Scientist: One glutamate stands out on this target, a bacterial DUF5405 domain-containing protein: it sits on a loop, held by neighbouring residues of the nanobody's CDR2.

The target is: MLDMKIEDYRITSDSRNIVLSKVRRDEEGNIRYTEAKEESRADIGYFQTISSCLKAIQRDYVLSEERTIKSIIEYKKALENITRQFEQACEIEEEK

The starting nanobody is: QVQLQESGGGLEQAGDSLRLSCAASGLTFDINSFGWFRQAPGKEREFVAYISSIGGRAYYTNSVKGRFTISRDNAKNTVYLQMNSLKPEDTAVYYCARESPYTSRGPDEAYDYWGQGTQVTVSS

Predicted complex (target, then binder):
Amino acid sequence: MLDMKIEDYRITSDSRNIVLSKVRRDEEGNIRYTEAKEESRADIGYFQTISSCLKAIQRDYVLSEERTIKSIIEYKKALENITRQFEQACEIEEEK
Amino acid sequence: QVQLQESGGGLEQAGDSLRLSCAASGLTFDINSFGWFRQAPGKEREFVAYISSIGGRAYYTNSVKGRFTISRDNAKNTVYLQMNSLKPEDTAVYYCARESPYTSRGPDEAYDYWGQGTQVTVSS
């Protein structure tokens, strides 16, 4: 069972799919929680591979930013950061 | 070992400015997100500001919006809190914290490492 975190993104699994979701935040930027103390999340998509899930994160980041990404350098730095956070999340998951 | 060390606190007069620093070590700084919190005597610790790793997106509690600015310098492994137009109600011990890389159950588990705190006192 996957349970990985990359900033606002959550990568989980069910019996058949890798599930990508994004946490919801309030106006002050705090993560919203349910009464059961679980993160309030919106599903983004379902994937067969981690690679396709990561590509979806990259696209969602670009599309959901209020500020326009103004340079190729800024875009590359964001993608590199997402990849490194994924690597950290994999290390955490392997430790169980 | 993850360590966070705040500095820059002190005694100020209302209307003054002060910049707090949070030096982080034992972690990969640029992939971590951070928050500033404060605790006044006899009160619960409260959220002040947050900065993400990707894009440096910042959030603030309503009482400090427009007066405080959170920032980060990835080359120096340091998070800053610029505090302008200080008020006596800003008096507190200020803490920096690292947002947990684990999914958390509730806000009490959202941050896993905390600094020792730095005192900010604002007199009229």
């Amino acid at each position: 069972m996957l349970d990985m975190k990359i900033e606002d993104y959550r990568i989980t699994s069910d019996s058949r799919n890798i599930v990508l979701s994004k946490v919801r935040r309030d106006e002050e930027g705090n993560i919203r929680y349910t009464e059961a103390k679980e993160e309030s999340r919106a599903d983004i998509g379902y994937f067969q591979t981690i690679s396709s899930c990561l590509k979806a994160i990259q696209r969602d980041y670009v599309l959901s930013e209020e500020r326009t990404i103004k340079s190729i350098i800024e875009y590359k730095k964001a993608l590199e950061n997402i990849t490194r956070q994924f690597e950290q999340a994999c290390e955490i998951e392997e430790e169980k | 070992q993850v360590q966070l060390q705040e500095s820059g606190g002190g005694l100020e007069q209302a209307g003054d400015s002060l910049r707090l620093s949070c030096a982080a070590s034992g972690l990969t700084f640029d992939i971590n997100s951070f928050g500033w919190f404060r605790q006044a005597p006899g009160k619960e610790r409260e959220f002040v500001a947050y900065i993400s790793s990707i894009g440096g997106r910042a959030y603030y509690t309503n009482s400090v919006k427009g007066r405080f600015t959170i920032s980060r310098d990835n080359a120096k492994n340091t998070v800053y809190l610029q505090m302008n137009s200080l008020k006596p109600e800003d008096t507190a011990v200020y803490y920096c914290a690292r947002e947990s890389p684990y999914t958390s159950r509730g806000p009490d588990e959202a941050y896993d490492y905390w600094g020792q705190g730095t005192q900010v006192t604002v007199s009229s």

Colleague: That is target Glu7, numbering each chain sequentially rather than by an antibody scheme. The structures and binding effects here are all model predictions, and experiments could disagree. Each step is compared with the template, the best design so far.

Scientist: Binder Ser53, in CDR2, hydrogen-bonds to target Glu7 and Gln85. Does Ser53Arg give the target a stronger partner?

Colleague: No, a weaker one is predicted. Arginine reaches target Lys5's backbone and rests against Gln85, but the Glu7 bonds go, the pose shifts, and binder Asp30 loses its salt bridge to target Arg84. The long side chain probably doesn't fit.

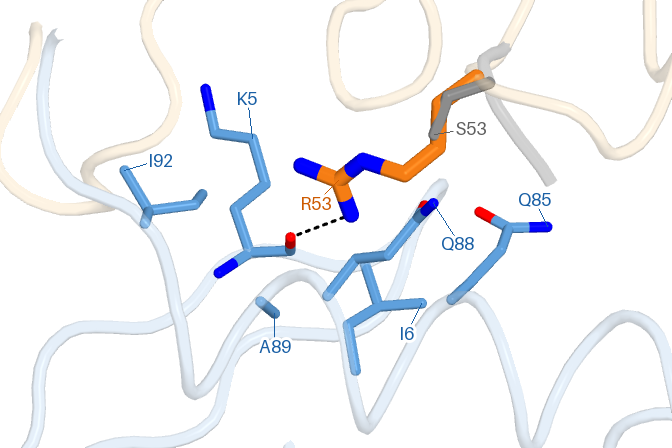
Ser53Arg near target Lys5 and Gln85, with the old side chain gray, the new one orange and target residues blue. Only one of the repeated predictions is pictured each time, with dashes for its possible hydrogen bonds; the text goes by what most predictions agree on, which may be fewer bonds.

Scientist: Binder Pro101, in CDR3, lies against target Ile92. Your verdict on Pro101Asp: tighter, looser or the same?

Colleague: Much looser, by prediction. Aspartate keeps that contact and hydrogen-bonds to target Gln88, but a charge beside a hydrophobic helix residue may cost more than the bond repays.

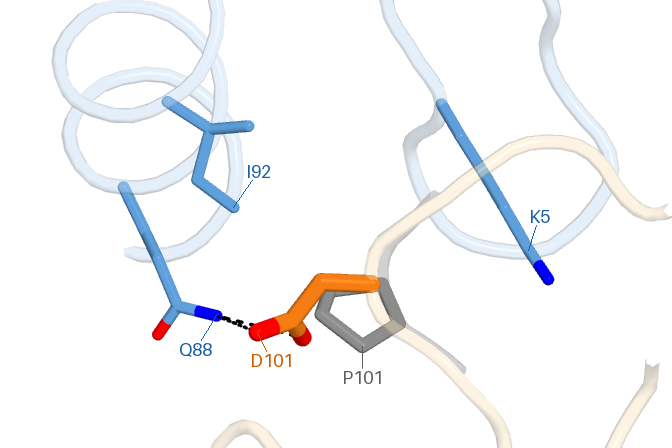
Pro101Asp with target Lys5, Gln88 and Ile92.

Scientist: Binder Thr103, also in CDR3, hydrogen-bonds to target Asp3. Does Thr103Val disrupt association?

Colleague: No, predicted association is promoted, and this becomes the template. Valine packs against target Asp3 and Glu39, although binder Arg105 loses a bond to target Ala36's backbone. Valine has threonine's shape without the hydroxyl, so packing seems to matter more here than hydrogen bonding.

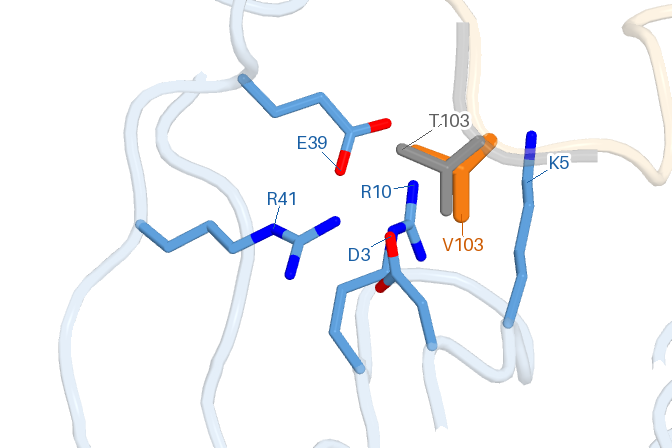
Thr103Val with target Asp3, Arg10, Glu39 and Arg41.

Scientist: In CDR3, binder Arg105 now only grazes target Lys37. Does Arg105Ala make a stronger partner?

Colleague: No, a weaker one in the model. Alanine makes no lasting contact, and binder Val103, Ser104 and Gly106 lose contacts with target Glu39, Tyr33 and Lys37, respectively. Arginine may support the loop's shape.

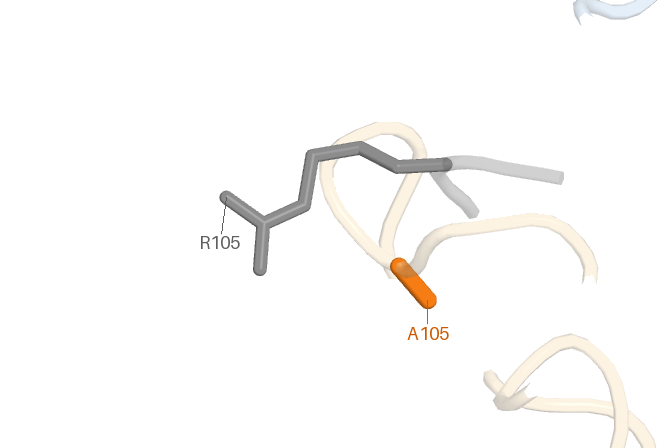
Arg105Ala, with no target residue close enough to be drawn.

Scientist: Binder Tyr50, in CDR2, both packs against and hydrogen-bonds to target Arg25. What is the verdict on Tyr50Asp?

Colleague: Much looser predicted binding, and the complex cannot be placed reliably. Aspartate complements arginine's charge, but presumably lacks the reach and broad surface of the ring.

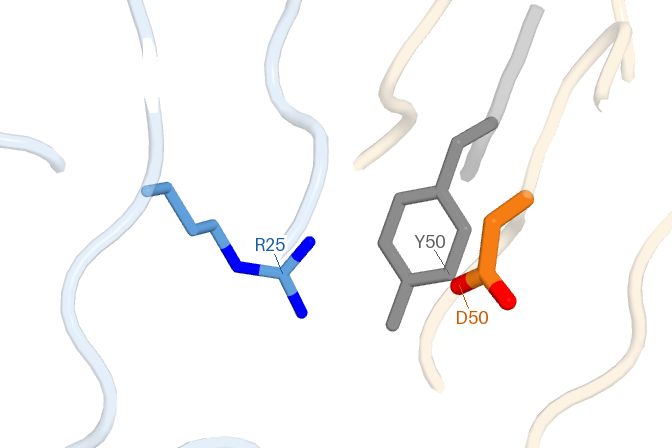
Tyr50Asp with target Arg25.

Scientist: Back to binder Pro101, against target Ile92. Does Pro101Phe disrupt association?

Colleague: Yes, severely, the model says. Phenylalanine touches target Gln88 and Ile92, but contacts rearrange elsewhere, and binder Tyr50 loses its bond to target Arg25. Hydrophobicity alone seems insufficient; the ring may be too bulky.

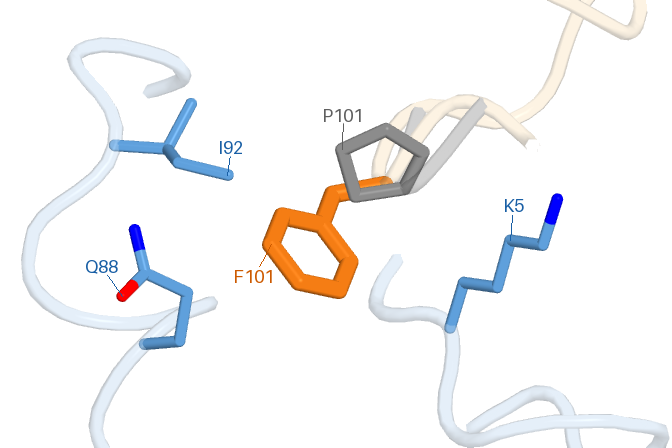
Pro101Phe with target Lys5, Gln88 and Ile92.

Scientist: Binder Gly55, in CDR2, makes a backbone hydrogen bond to target Arg67. Is Gly55Arg a stronger partner?

Colleague: No, it is predicted to be far weaker. Arginine leans on target Tyr61 but brings its positive charge near Lys22, and binder Ile54 leaves target Ala78. Repulsion and crowding are both plausible causes.

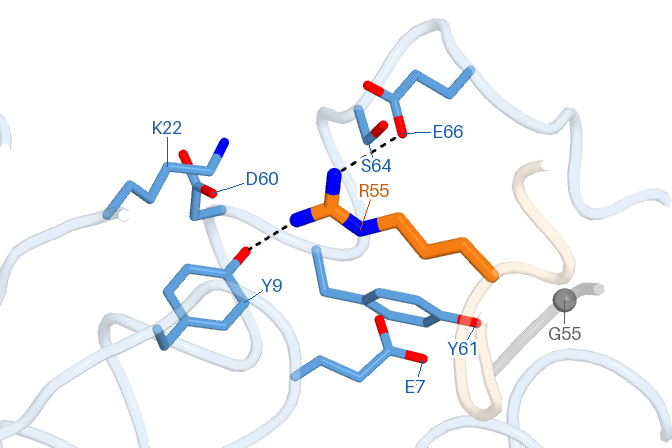
Gly55Arg with target Lys22, Tyr61 and Glu66.

Scientist: Binder Ile31, in CDR1, covers target Arg84, Gln85 and Gln88, while binder Glu99, in CDR3, forms a salt bridge with target Arg25. Tighter, looser or the same for Ile31Trp+Glu99Ile?

Colleague: Computed binding is much looser. Tryptophan keeps those helix contacts and hydrogen-bonds to target Asn81, while Ile99 finds no steady partner. The salt bridges to target Arg25 and Arg84 both disappear, which may explain it, but neither substitution can be blamed individually.

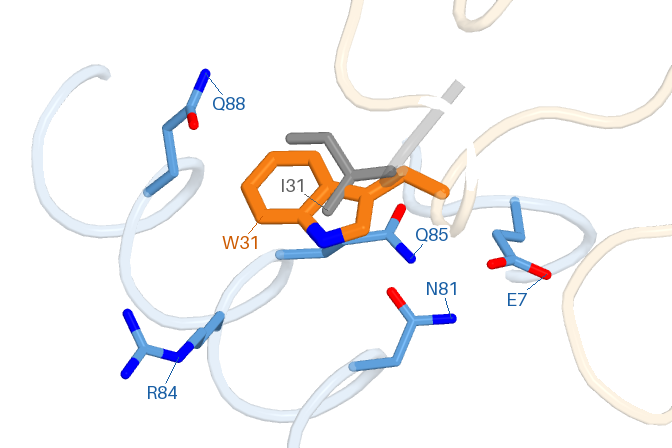
Ile31Trp, one of the paired substitutions, with target Asn81, Arg84, Gln85 and Gln88.

Scientist: Binder Tyr102, in CDR3, rests on target Ile92 and hydrogen-bonds to Glu95. Does Tyr102Arg disrupt association?

Colleague: No, the model has it promoted, so Tyr102Arg joins Thr103Val in the template. Arginine still lies on Ile92 and forms a salt bridge with Glu95. Its hydrocarbon stem and charged tip probably suit this pair of helix residues. Binder Glu99 also gains a salt bridge to target Lys5.

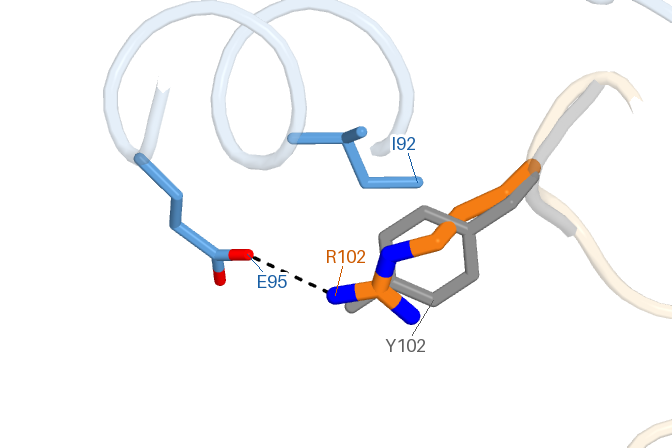
Tyr102Arg with target Ile92 and Glu95.

Scientist: Binder Ile54, in CDR2, nestles among target Glu7, Tyr61, Ala78, Asn81 and Ile82, its backbone bonded to Glu7. Binder Pro101 now touches target Gln88 and Ile92. Does Ile54Leu+Pro101Ile make a stronger partner?

Colleague: Yes, a stronger one is predicted, and both enter the template. Each keeps its predecessor's contacts, and binder Ser33 gains a hydrogen bond to target Glu7. Medium-sized aliphatic side chains may fit these surfaces more snugly, though the credit cannot be divided between them.

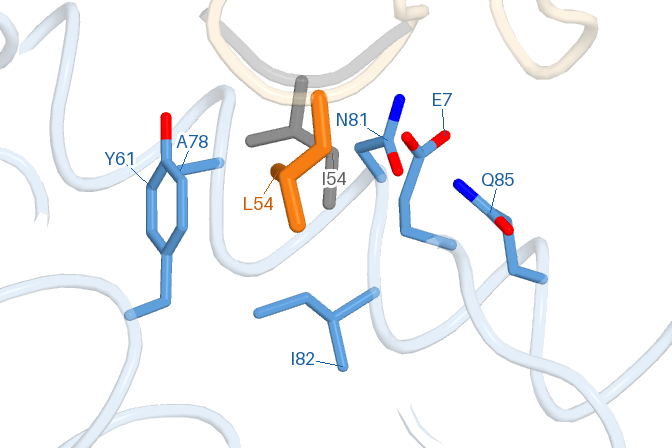
Ile54Leu, one of the paired substitutions, with target Glu7, Tyr61, Ala78, Asn81 and Ile82.

Scientist: Binder Ser100, in CDR3, bonds to target Lys5 through its backbone. Your verdict on Ser100Pro?

Colleague: Much looser in the prediction. That bond survives, but binder Ser33, Ser53 and Ser104 lose hydrogen bonds to target Glu7, Asn81 and Tyr33, respectively. Proline's rigid ring may distort the loop and unsettle the wider interface.

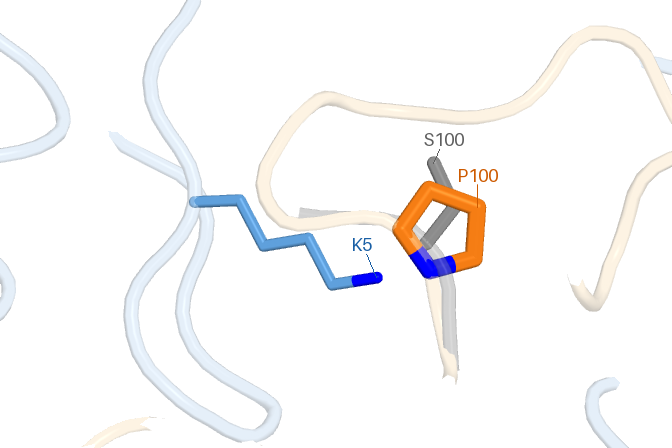
Ser100Pro with target Lys5.

Scientist: Binder Gly106, further along CDR3, pairs backbone to backbone with target Lys37. Does Gly106Phe disrupt association?

Colleague: Yes, predicted association suffers. Phenylalanine packs against Lys37, but the backbone bond goes, as does binder Ser104's bond to target Tyr33. Glycine probably permits the close approach.

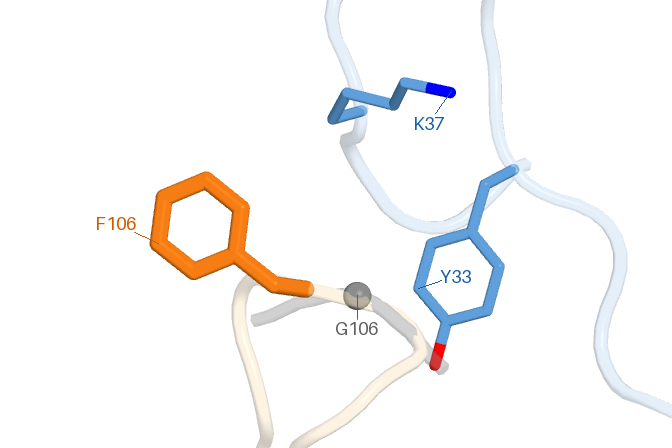
Gly106Phe with target Tyr33 and Lys37.

Scientist: Binder Asn32, in CDR1, just brushes target Gln88. Does Asn32Gln give a stronger partner?

Colleague: No, a roughly equivalent one is expected, so the template stays. The longer amide hydrogen-bonds to Gln88, and binder Arg57 gains salt bridges to target Glu7 and Glu66. However, binder Ser33 and Leu54 let go of Glu7, so gains and losses may cancel.

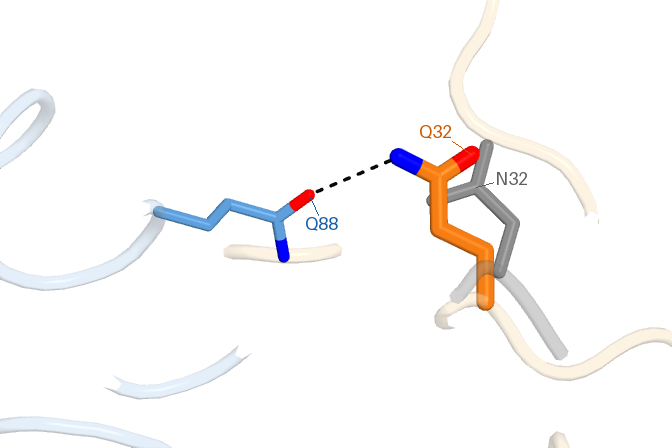
Asn32Gln with target Gln88.

Scientist: Binder Ile31 now spans target Asn81, Arg84, Gln85 and Gln88. Tighter, looser or the same for Ile31Arg?

Colleague: Much looser, as modelled. Arginine retains only Gln88, and neighbouring binder Asp30 moves its backbone bond from target Asn81 to Gln85. A flexible, positive side chain likely sits poorly near Arg84, where compact isoleucine packs well.

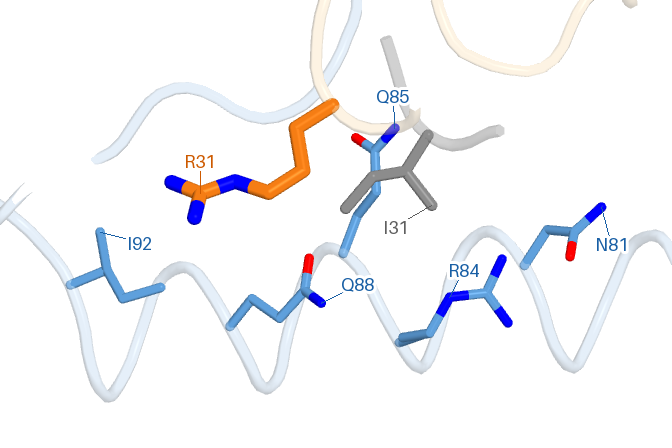
Ile31Arg with target Asn81, Arg84, Gln85 and Gln88.

Scientist: Binder Asp30, in CDR1, has that backbone bond to target Asn81 and a salt bridge with Arg84. Does Asp30Asn disrupt association?

Colleague: Yes, the predicted disruption is large. Asparagine loses both, bonding through its backbone to target Gln85 instead, and binder Ile31 slips off Arg84. With size nearly unchanged, the missing charge is the likely cause.

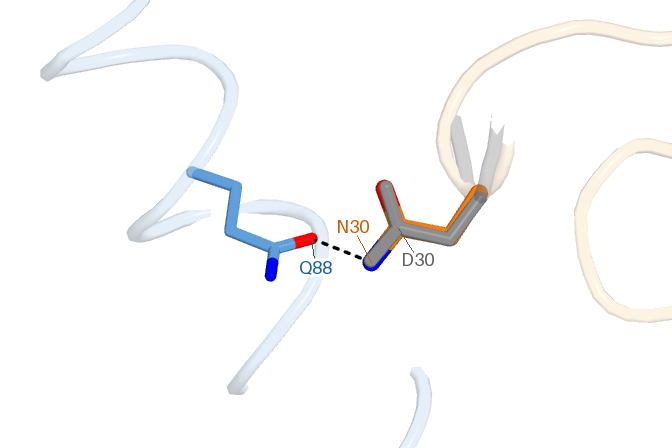
Asp30Asn with target Gln88.

Scientist: And Asp30Ser, replacing the same partner of target Asn81 and Arg84: does it bind more strongly?

Colleague: No, far more weakly by prediction. Serine only skims target Gln85 and Gln88, and binder Ile31 again leaves Arg84. Both neutral replacements behave similarly, suggesting that the salt bridge holds CDR1 in register along the helix.

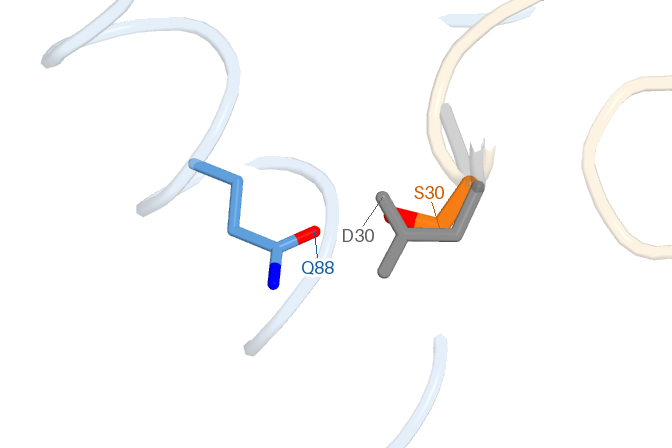
Asp30Ser with target Gln88.

Scientist: In this template, binder Ser53 hydrogen-bonds to target Glu7, Asn81 and Gln85. What is the verdict on Ser53Arg here?

Colleague: Much looser computed binding, with no trustworthy pose from which to read contacts. Together with the earlier shift, this suggests room only for a small polar residue, even with an acidic neighbour on offer.

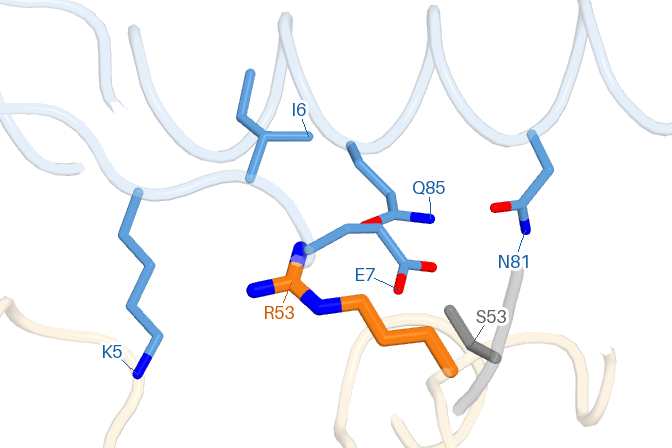
Ser53Arg with target Lys5, Glu7, Asn81 and Gln85.

Scientist: Binder Glu99 forms salt bridges with target Lys5 and Arg25. Does Glu99Arg disrupt association?

Colleague: Yes, heavily in the model. Arginine finds salt bridges with target Asp8 and Glu39, but sits near the like charges of Lys5 and Arg25, and binder Tyr50's bond to Arg25 breaks. This spot appears to want an acid, consistent with the earlier pair containing Glu99Ile.

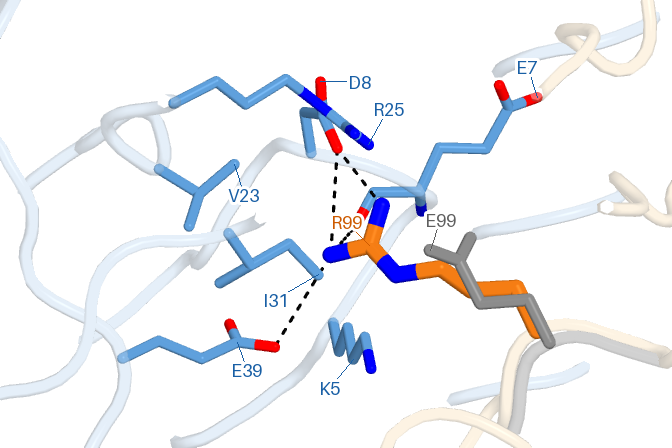
Glu99Arg with target Lys5, Asp8, Arg25 and Glu39.

Scientist: Binder Ser52, in CDR2, lightly touches target Glu7, and binder Ser104, in CDR3, hydrogen-bonds to target Tyr33. Does Ser52Val+Ser104Asn make a stronger partner?

Colleague: No, a far weaker one is predicted. Valine has no stable contact, asparagine loses the Tyr33 bond, and binder Ser33 and Leu54 release target Glu7. Either larger side chain could be crowding its surroundings; their effects cannot be separated.

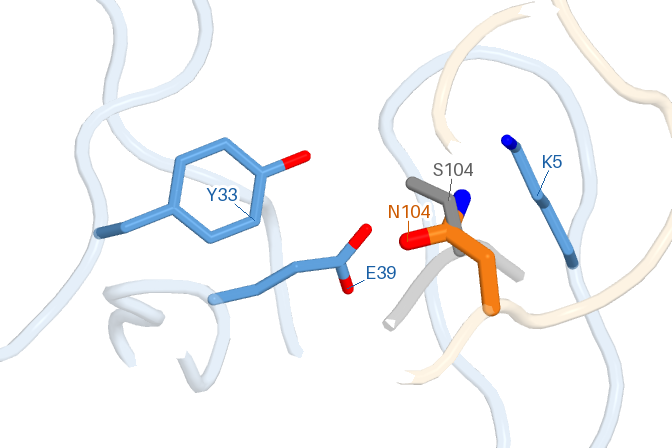
Ser104Asn, one of the paired substitutions, with target Lys5, Tyr33 and Glu39.

Scientist: Which design comes out best overall?

Colleague: The template carrying Ile54Leu+Pro101Ile+Tyr102Arg+Thr103Val. Its predicted binding is far better than the starting nanobody's, and its interface is modelled with confidence.

Its sequence is: QVQLQESGGGLEQAGDSLRLSCAASGLTFDINSFGWFRQAPGKEREFVAYISSLGGRAYYTNSVKGRFTISRDNAKNTVYLQMNSLKPEDTAVYYCARESIRVSRGPDEAYDYWGQGTQVTVSS

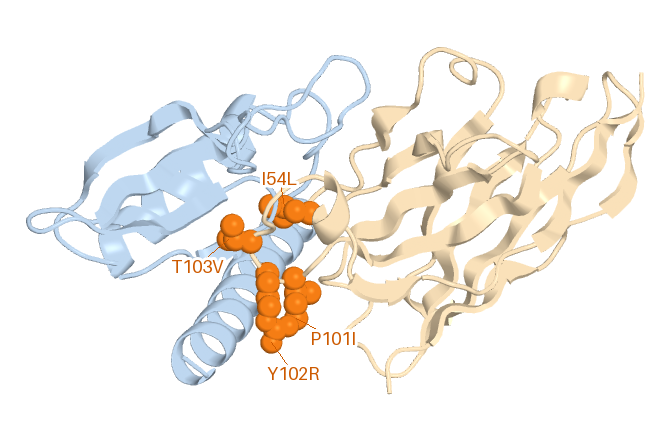
The whole final complex, with the target pale blue, the binder pale orange and side chains differing from the start as orange spheres.

Scientist: So what does this target want from a binder?

Colleague: The predictions favor matched charges: binder Asp30 opposite target Arg84, Glu99 between target Lys5 and Arg25, and Arg102 reaching target Glu95. They favor aliphatic packing from binder Ile31 on the helix around target Gln85, and from binder Val103 against target Asp3 and Glu39. Binder Leu54, beside target Tyr61 and Ile82, and binder Ile101, on target Ile92, fit that pattern, though they are supported only as a pair. Target Arg25 is best served by binder Tyr50's ring, and target Glu7 by hydrogen bonds from binder Ser33, Ser53 and Leu54's backbone.

On the binder, the predictions argue against bulk at positions 53, 55 and 106, aspartate or phenylalanine at 101, proline at 100, and trimming Arg105 to alanine. They also disfavor neutralizing Asp30, or placing arginine at 31 or 99, near the target's own positive charges. A new contact seldom appears to pay when it displaces those already holding the loops in place.